A binder for this site on Csac_2148, a UPF0102 protein from Caldicellulosiruptor saccharolyticus, has to satisfy several kinds of chemistry at once. The strands and loops of the site mix aromatic and aliphatic side chains with charged groups and exposed backbone. Covering the nonpolar parts releases water favorably, but any polar group buried along with them needs a new partner to replace the water it loses.

The target sequence is: MNKRELGNSGEEKAVEFLKKMGYEILHRNFRCKLGEVDIIAKEGNTIVFVEVKTRRSLKFGYPSEAITMTKQRHLKRVAEYFVQRQKAKNCMYRFDVVEVYMNVKNEVLDINLIKNAF

The starting design, a helical minibinder of 94 residues, is: MKEELEKALEEYERTQREALSAYKNFIQQANKINSKFGKLAKDLMNEKKLKELVKEYGDEDFYKAERLYKEQIKKLKEFQKAEKRYERVKKKAA

Predicted starting complex, target first:
Amino acid sequence: MNKRELGNSGEEKAVEFLKKMGYEILHRNFRCKLGEVDIIAKEGNTIVFVEVKTRRSLKFGYPSEAITMTKQRHLKRVAEYFVQRQKAKNCMYRFDVVEVYMNVKNEVLDINLIKNAF
Amino acid sequence: MKEELEKALEEYERTQREALSAYKNFIQQANKINSKFGKLAKDLMNEKKLKELVKEYGDEDFYKAERLYKEQIKKLKEFQKAEKRYERVKKKAA
């Protein structure tokens, strides 16, 4: 399984996980000219922008260290664009990270949710 | 050679589970600190910043985060060694 296929499988598992945790999924693979977001969800009255990291190897450590300032900036711009298009006033938003860990057979070993990651 | 590969895979899988378990314990504590004190996970994952926060707050939640951070780093290093060994043994068997 190549990196693209591993990432796609991880996103599917992340969606299933978020639904079980009570999140409402609004969009998957949202794109606009400012950037992309893996998942846009809702928890209560909060719009949650979710970055999904899928890993089998930890050669370079845990993936949450790898969310660069550039990616954070892109996600924040997309979030502001999306929220401005919502009709609801006083719309809160945050950024969560879902980490999906797989074994050598591409079976899910663990899923972590990091709320308010950045 | 085949026995060595299976032992290396077994060690890889065991250390992976242990590392992920220790990491999950740390992440749960980091989420708790975010909820109570507003500190972001990225700052708790920086060892230098975590030590500074421990000194600043002097609170049981931060002491626990520091202990869990150290444990998860220890388990991560053990898994990284097992992963390196498994890849080396697997390459020889190919």
């Amino acid at each position: 399984m190549n990196k693209r296929e591993l990432g796609n499988s991880g996103e599917e598992k992340a969606v299933e996980f978020l639904k079980k945790m009570g999140y409402e999924i609004l969009h998957r693979n949202f794109r606009c000219k400012l950037g992309e977001v893996d998942i846009i969800a809702k928890e209560g009255n909060t719009i949650v922008f979710v970055e999904v990291k899928t890993r089998r190897s930890l050669k370079f450590g845990y993936p949450s260290e790898a969310i660069t300032m550039t990616k954070q900036r892109h996600l924040k711009r997309v979030a502001e664009y999306f929220v401005q298009r919502q009709k609801a006033k006083n719309c809160m938003y945050r950024f969560d990270v879902v980490e999906v860990y797989m074994n050598v057979k591409n079976e899910v070993l663990d899923i972590n949710l990091i709320k308010n990651a950045f | 050679m085949k026995e060595e590969l299976e032992k290396a895979l077994e060690e890889y899988e065991r250390t992976q589970r242990e590392a992920l378990s220790a990491y999950k314990n740390f992440i749960q504590q980091a989420n708790k600190i975010n909820s109570k004190f507003g500190k972001l996970a990225k700052d708790l994952m920086n060892e230098k910043k975590l030590k500074e926060l421990v000194k600043e707050y002097g609170d049981e939640d931060f002491y626990k985060a520091e202990r869990l951070y150290k444990e998860q780093i220890k388990k991560l290093k053990e898994f990284q060694k097992a992963e390196k060994r498994y890849e080396r043994v697997k390459k020889k068997a190919a």

The binder's first helix lies along the target's strands, while its fourth meets the target loop from Ser57 to Tyr62. Each variant is made from the working design, the best so far, and judged against it. All structures and effects come from comparing computed models of the interface, and none is measured.

The first variant changes alanine 19 to glutamate, leucine 20 to glutamate and tyrosine 23 to glutamine, and predicted affinity falls sharply. No reliable placement of the binder emerges. In the working design, Leu20 rests on the target's Tyr101 and Leu109, and Tyr23 on its Tyr62, Glu99 and Tyr101, so the changes plausibly remove nonpolar cover while bringing acids toward an acidic surface.

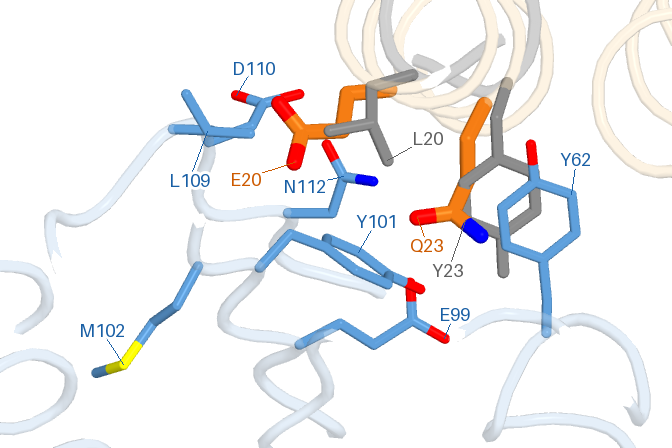
Tyrosine 23 to glutamine and leucine 20 to glutamate are overlaid on the earlier pose near target Tyr62, Glu99 and Tyr101, with old side chains gray, new ones orange and target residues blue. Each close-up shows one of several predicted models, with close polar atoms joined by dashes; the discussion ignores those that don't recur across predictions.

With leucine 20 to proline, glutamine 80 to arginine and glutamate 83 to phenylalanine, computed binding goes down. Pro20 meets the target's Leu58 instead of Tyr101 and Leu109, and may also strain the first helix. Arg80 keeps a hydrogen bond to the target backbone at Lys59 but not Leu58, while Phe83 gives up the bond to target Ser57.

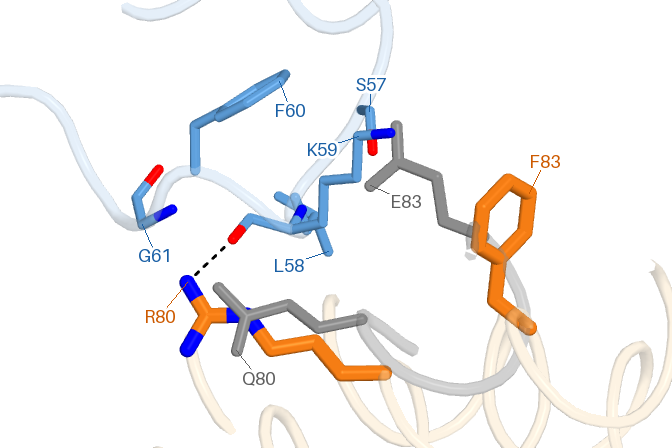
Glutamine 80 to arginine and glutamate 83 to phenylalanine appear beside target Ser57, Leu58 and Lys59.

Changing leucine 20 to serine and tyrosine 23 to methionine is predicted to be very harmful. Ser20 gains a hydrogen bond to the target's Asp110, but neither new side chain covers its Tyr101. Met23 lies against target Leu58 and cannot replace the tyrosine hydroxyl as a donor to target Glu99, which may leave that carboxylate poorly satisfied.

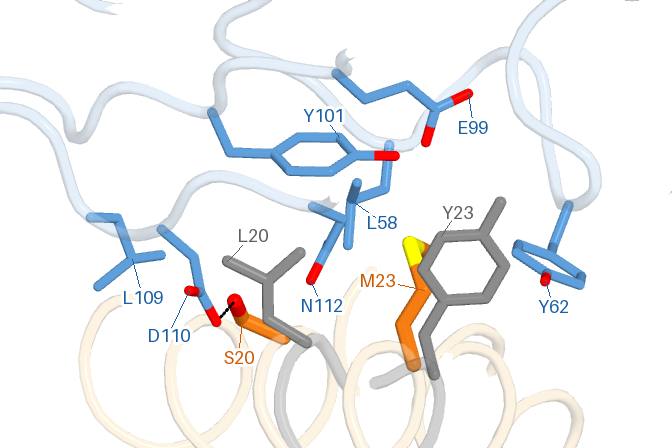
Tyrosine 23 to methionine and leucine 20 to serine are drawn with target Leu58, Glu99, Tyr101 and Asp110.

The next variant combines isoleucine 27 to aspartate, asparagine 31 to glutamate and glutamine 72 to isoleucine, and predicted affinity falls steeply. Its binding geometry is uncertain, so only the old contacts offer a reason. Ile27 covers the target's Ile114, and Asn31 hydrogen bonds to the target backbone at Leu113 and Lys115. Carboxylates, costly to bury and unable to donate hydrogen bonds, probably suit neither role.

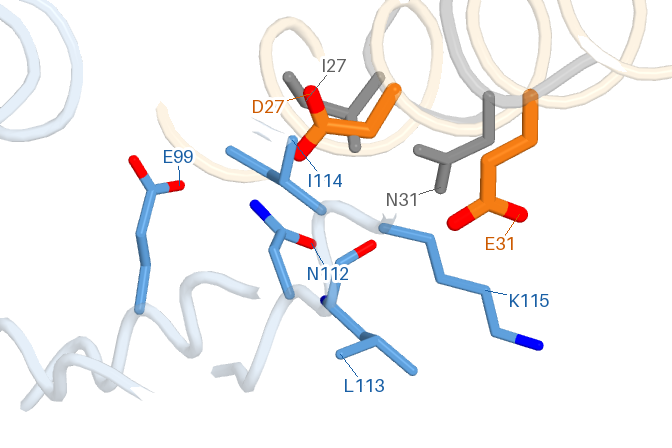
Isoleucine 27 to aspartate and asparagine 31 to glutamate are overlaid on the earlier pose near target Leu113, Ile114 and Lys115.

After lysine 24 to glutamate and glutamate 83 to glutamine, computed binding probably goes down. Lys24 forms a salt bridge with the target's Asp110 and hydrogen bonds to its Asn112 and Ile111 backbone. Glu24 loses these and sets one negative charge beside another, which should be repulsive. Gln83 also lets go of target Ser57, so the charge reversal need not act alone.

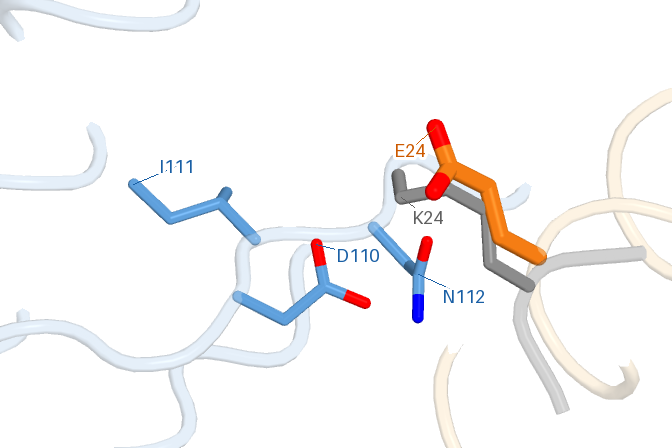
Lysine 24 to glutamate is shown with target Asp110, Ile111 and Asn112.

Together, alanine 19 to tryptophan, tyrosine 23 to methionine and lysine 24 to tyrosine are predicted to do great harm. The binder has no dependable position in the model. The changes remove the partners of the target's Glu99 and Asp110, and tryptophan may be too bulky where the binder's backbone approaches target Tyr62.

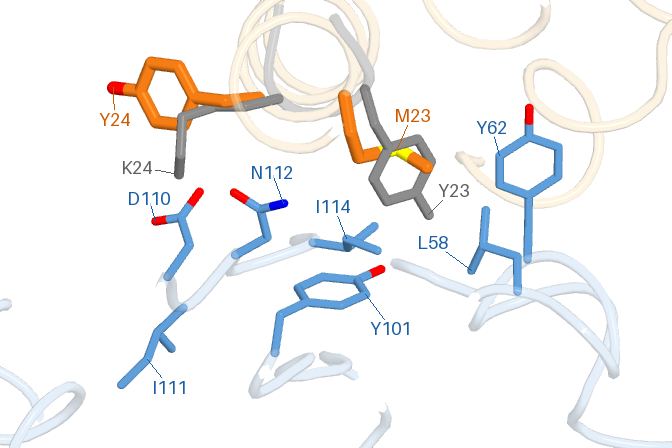
Tyrosine 23 to methionine and lysine 24 to tyrosine appear near target Tyr62, Tyr101 and Asp110.

When the changes are asparagine 31 to aspartate and leucine 76 to glutamate, predicted affinity falls. Asp31 has nearly the shape of asparagine yet holds no lasting contact, suggesting that the amide's hydrogen bond donor matters. On the fourth helix, Glu76 finds the target backbone at Leu58 and Lys59 but abandons the leucine's contact with target Tyr62.

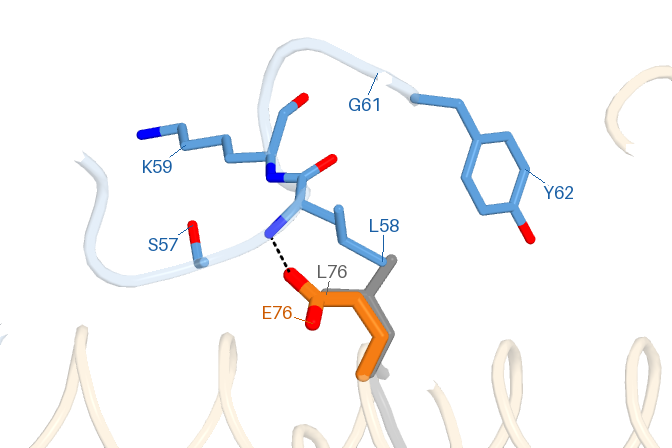
Leucine 76 to glutamate is drawn beside target Leu58, Lys59 and Tyr62.

With tyrosine 23 to arginine, lysine 39 to glutamine and methionine 45 to phenylalanine, computed binding goes up, and this variant becomes the working design. Arg23 still lies against the target's Tyr62, but now hydrogen bonds to its Ser64 and forms salt bridges with its Glu65 and Glu99. A long side chain ending in a positive charge seems well matched to an aromatic ring flanked by acids. In the binder's loop, Gln39 engages target Asn116 and Phe118, where lysine had no stable contact, and Phe45 on the second helix exchanges target Ser64 for Ile114. Any of these changes may contribute.

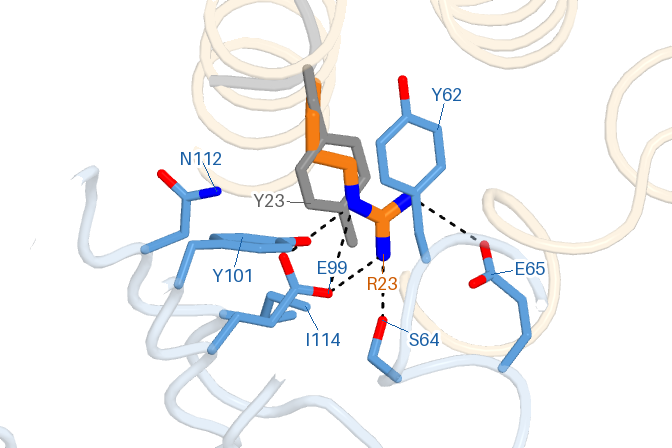
Tyrosine 23 to arginine is shown among target Tyr62, Ser64, Glu65 and Glu99.

Changing alanine 19 to glutamate, arginine 23 to valine and isoleucine 27 to arginine makes predicted affinity fall sharply. The binder docks differently, with Arg27 taking over the salt bridge to target Glu99, Val23 touching target Leu58, and Glu19 bonding to target Ser57 and Tyr101. These new contacts apparently cannot make up for the arrangement lost around Arg23.

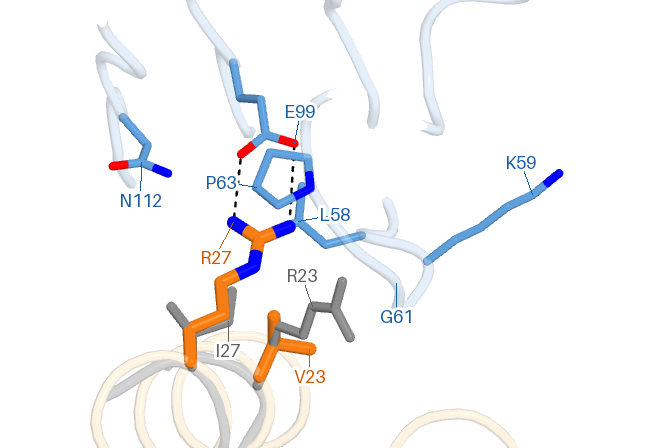
Isoleucine 27 to arginine and arginine 23 to valine appear near target Leu58 and Glu99, with the old binder overlaid on the new pose.

The pair isoleucine 27 to valine and alanine 41 to asparagine is predicted to be helpful, and both changes enter the working design. Val27, though smaller, preserves the contacts with the target's Asn112 and Ile114. Where Ala41 only grazed the target, Asn41 reaches from the second helix to its Ile114 and hydrogen bonds to its Lys115 backbone. This is a plausible source of the gain, although it is not tested alone, and the binder's Asn34 and Gln39 lose bonds to the target backbone.

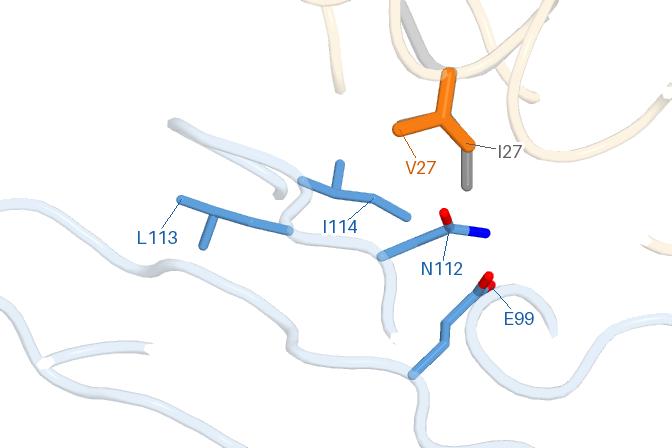
Isoleucine 27 to valine is drawn against target Asn112 and Ile114.

Glutamine 72 to methionine and glutamine 80 to methionine leave computed binding about the same, and neither is kept. Met72 meets the target's Phe60 in place of Tyr62, and Met80 loses the hydrogen bonds to the target backbone at Leu58 and Lys59. Either those bonds are worth little or new nonpolar contact offsets them.

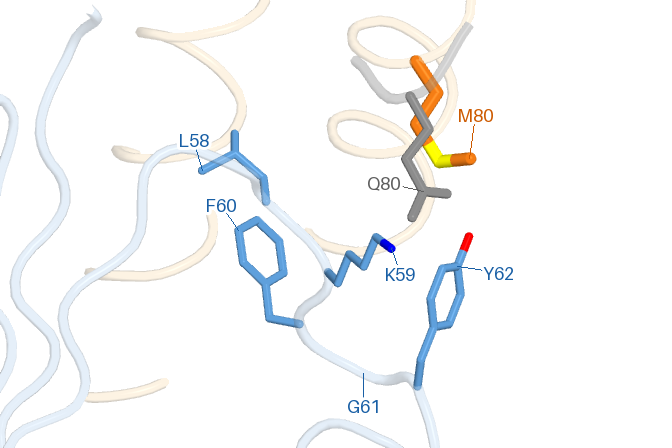
Glutamine 80 to methionine is shown by the target loop from Leu58 to Tyr62.

Combining glutamine 39 to asparagine, asparagine 41 to methionine and glutamate 56 to lysine is predicted to be harmless but no help, so the working design stands. The shorter Asn39 slips away from target Asn116. Met41 trades its hydrogen bond for broader contact with target Ile114, Asn116 and Ala117, perhaps an even exchange. Binder position 56, on the third helix, has no regular partner with either charge.

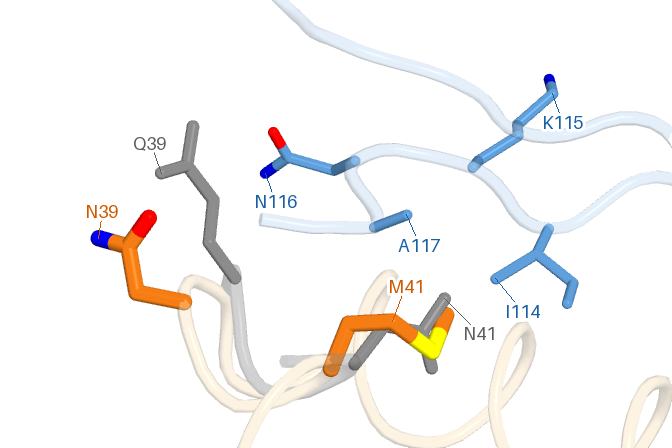
Asparagine 41 to methionine and glutamine 39 to asparagine appear with target Ile114, Asn116 and Ala117.

With lysine 24 to tyrosine and glutamate 83 to methionine, predicted affinity falls. Tyr24 merely brushes the target's Asp110 and Asn112, and its neutral ring cannot supply the lysine's salt bridge. Met83 leans on target Lys59 instead of bonding to Ser57. Both changes surrender specific polar partners, which likely explains the decline.

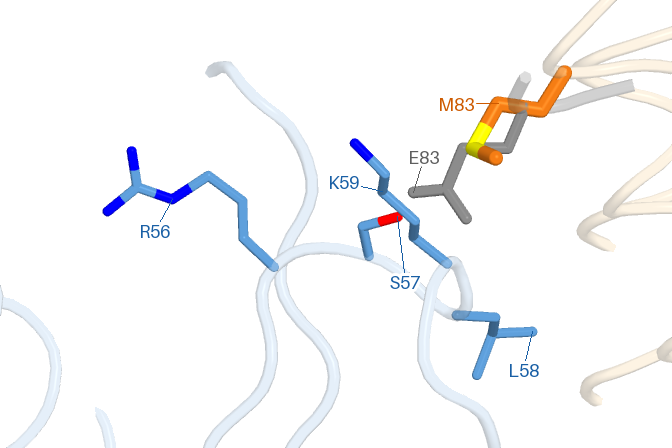
Glutamate 83 to methionine is drawn near target Ser57 and Lys59.

A variant carrying arginine 23 to tyrosine, asparagine 41 to phenylalanine and leucine 76 to asparagine sends computed binding far down. The binder shifts on the target. The restored Tyr23 hydrogen bonds to target Glu99 but forms no salt bridges, Phe41 loses the bond to the target's Lys115 backbone, and Asn76 retains only target Leu58. Binder positions 19, 23 and 76 all release target Tyr62, which may be much of the cost.

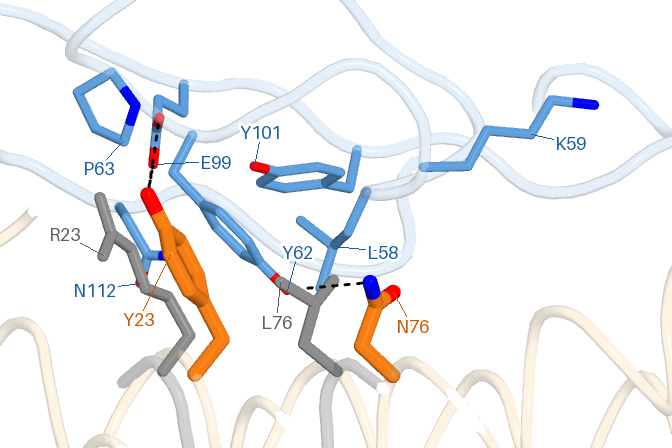
Arginine 23 to tyrosine and leucine 76 to asparagine are shown with target Leu58, Tyr62 and Glu99.

After asparagine 25 to lysine, lysine 42 to proline and lysine 64 to glutamate, predicted affinity is essentially unchanged, and the changes are not carried forward. Binder positions 25 and 64 make no persistent contact before or after. Pro42 touches the target's Phe118 as lysine did, suggesting that this contact needs no positive charge.

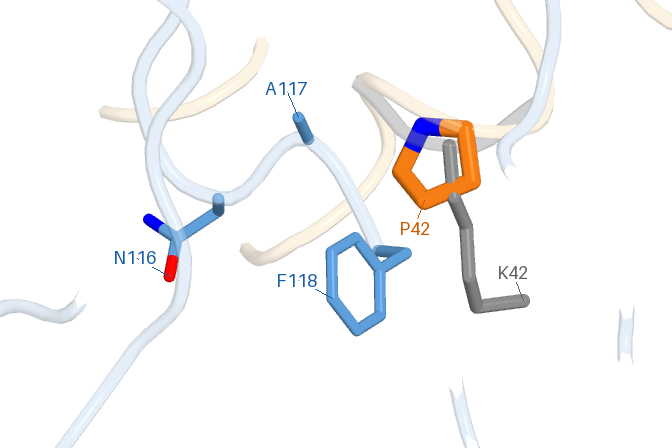
Lysine 42 to proline appears beside target Asn116, Ala117 and Phe118.

Changing lysine 24 to methionine, lysine 42 to histidine and glutamine 72 to methionine is predicted to be strongly harmful. His42 stays on target Phe118, but Met24 scarcely reaches target Asp110 and Asn112. The binder's Ala19, Arg23 and Met72 all lose target Tyr62, and Arg23 also parts from target Glu65. Since Met72 is tolerated in an earlier combination, the missing charge at position 24 is a likelier cause, though histidine cannot be excluded.

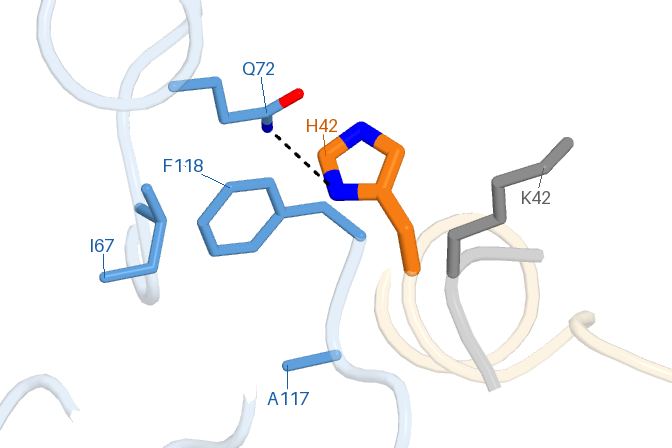
Lysine 42 to histidine is drawn with the target's own Ile67, Gln72 and Phe118.

Under leucine 20 to asparagine, lysine 42 to glycine and phenylalanine 79 to valine, computed binding goes down. Asn20 leaves the target's Tyr101 and Leu109 for Asp110, and Gly42 has no side chain to offer target Phe118. Val79 still meets target Leu58. Reduced nonpolar burial is a reasonable explanation, and glycine may also loosen the second helix.

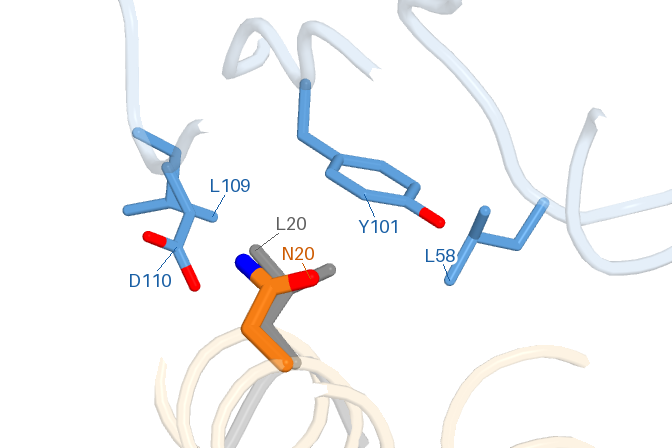
Leucine 20 to asparagine is shown near target Tyr101, Leu109 and Asp110.

For glutamine 16 to methionine, alanine 19 to serine and asparagine 31 to tyrosine, the fall in predicted affinity is large. Met16 keeps target Leu109 and Ser19 adds a hydrogen bond to target Tyr62, so their contacts do not explain it. Tyr31 bonds to the target backbone at Leu113 but not Lys115, and its bulk may be what lifts the binder's Val27 off target Ile114.

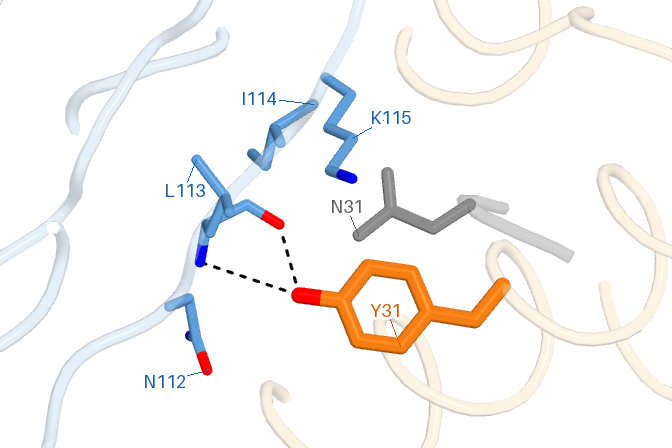
Asparagine 31 to tyrosine appears against target Leu113, Ile114 and Lys115.

With lysine 24 to leucine, asparagine 34 to glutamine and glutamate 83 to isoleucine, computed binding goes down steeply. Leu24 touches the target's Asn112 but can neither hydrogen bond to it nor pair with its Asp110, and Ile83 loses the bond to target Ser57. Binder position 34 remains marginal. Here too, hydrocarbon seems a poor substitute for well-placed charged groups.

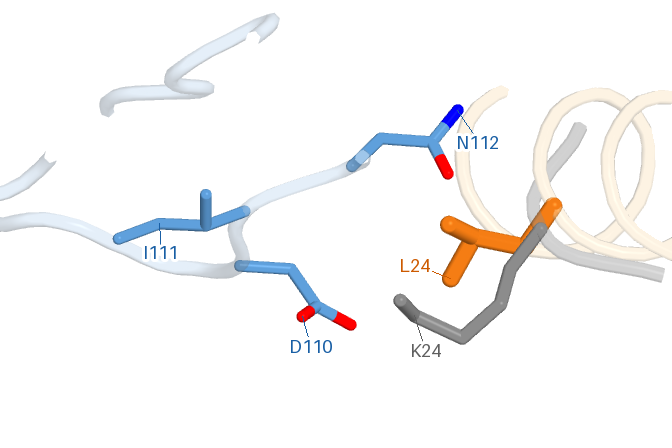
Lysine 24 to leucine is drawn beside target Asp110, Ile111 and Asn112.

The best design overall carries tyrosine 23 to arginine, isoleucine 27 to valine, lysine 39 to glutamine, alanine 41 to asparagine and methionine 45 to phenylalanine. Its predicted binding is far stronger than that of the starting design, and its interface is modelled with confidence.

Its sequence is: MKEELEKALEEYERTQREALSARKNFVQQANKINSKFGQLNKDLFNEKKLKELVKEYGDEDFYKAERLYKEQIKKLKEFQKAEKRYERVKKKAA

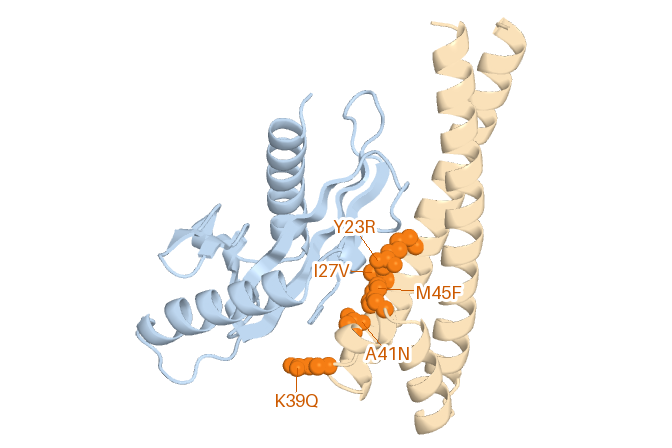
The whole complex shows the target in pale blue and the binder in pale orange, with side chains that differ from the start as orange spheres.

The predictions favor a binder whose first helix answers the target's acids with positive charge: Arg23 for target Glu65 and Glu99, and Lys24 for target Asp110. Around these they favor a small Ala19 beside target Tyr62, a nonpolar Leu20 on target Tyr101 and Leu109, valine or isoleucine at position 27 over target Ile114, and the compact amide of Asn31 against the target backbone. On the second helix, Phe45 and either asparagine or methionine at position 41 add cover for target Ile114. On the fourth, the preferred designs keep Leu76 on target Leu58 and Tyr62, and Glu83 bonded to target Ser57.

Because changes always come in groups, these assignments are inferences. Binder positions 25, 56 and 64 appear permissive, and 39, 42, 72 and 80 accept some substitutions. The models argue against acids at the first helix's contact positions, neutral replacements for Lys24, polar replacements for Leu20 or Leu76, and large rings at positions 19 and 31.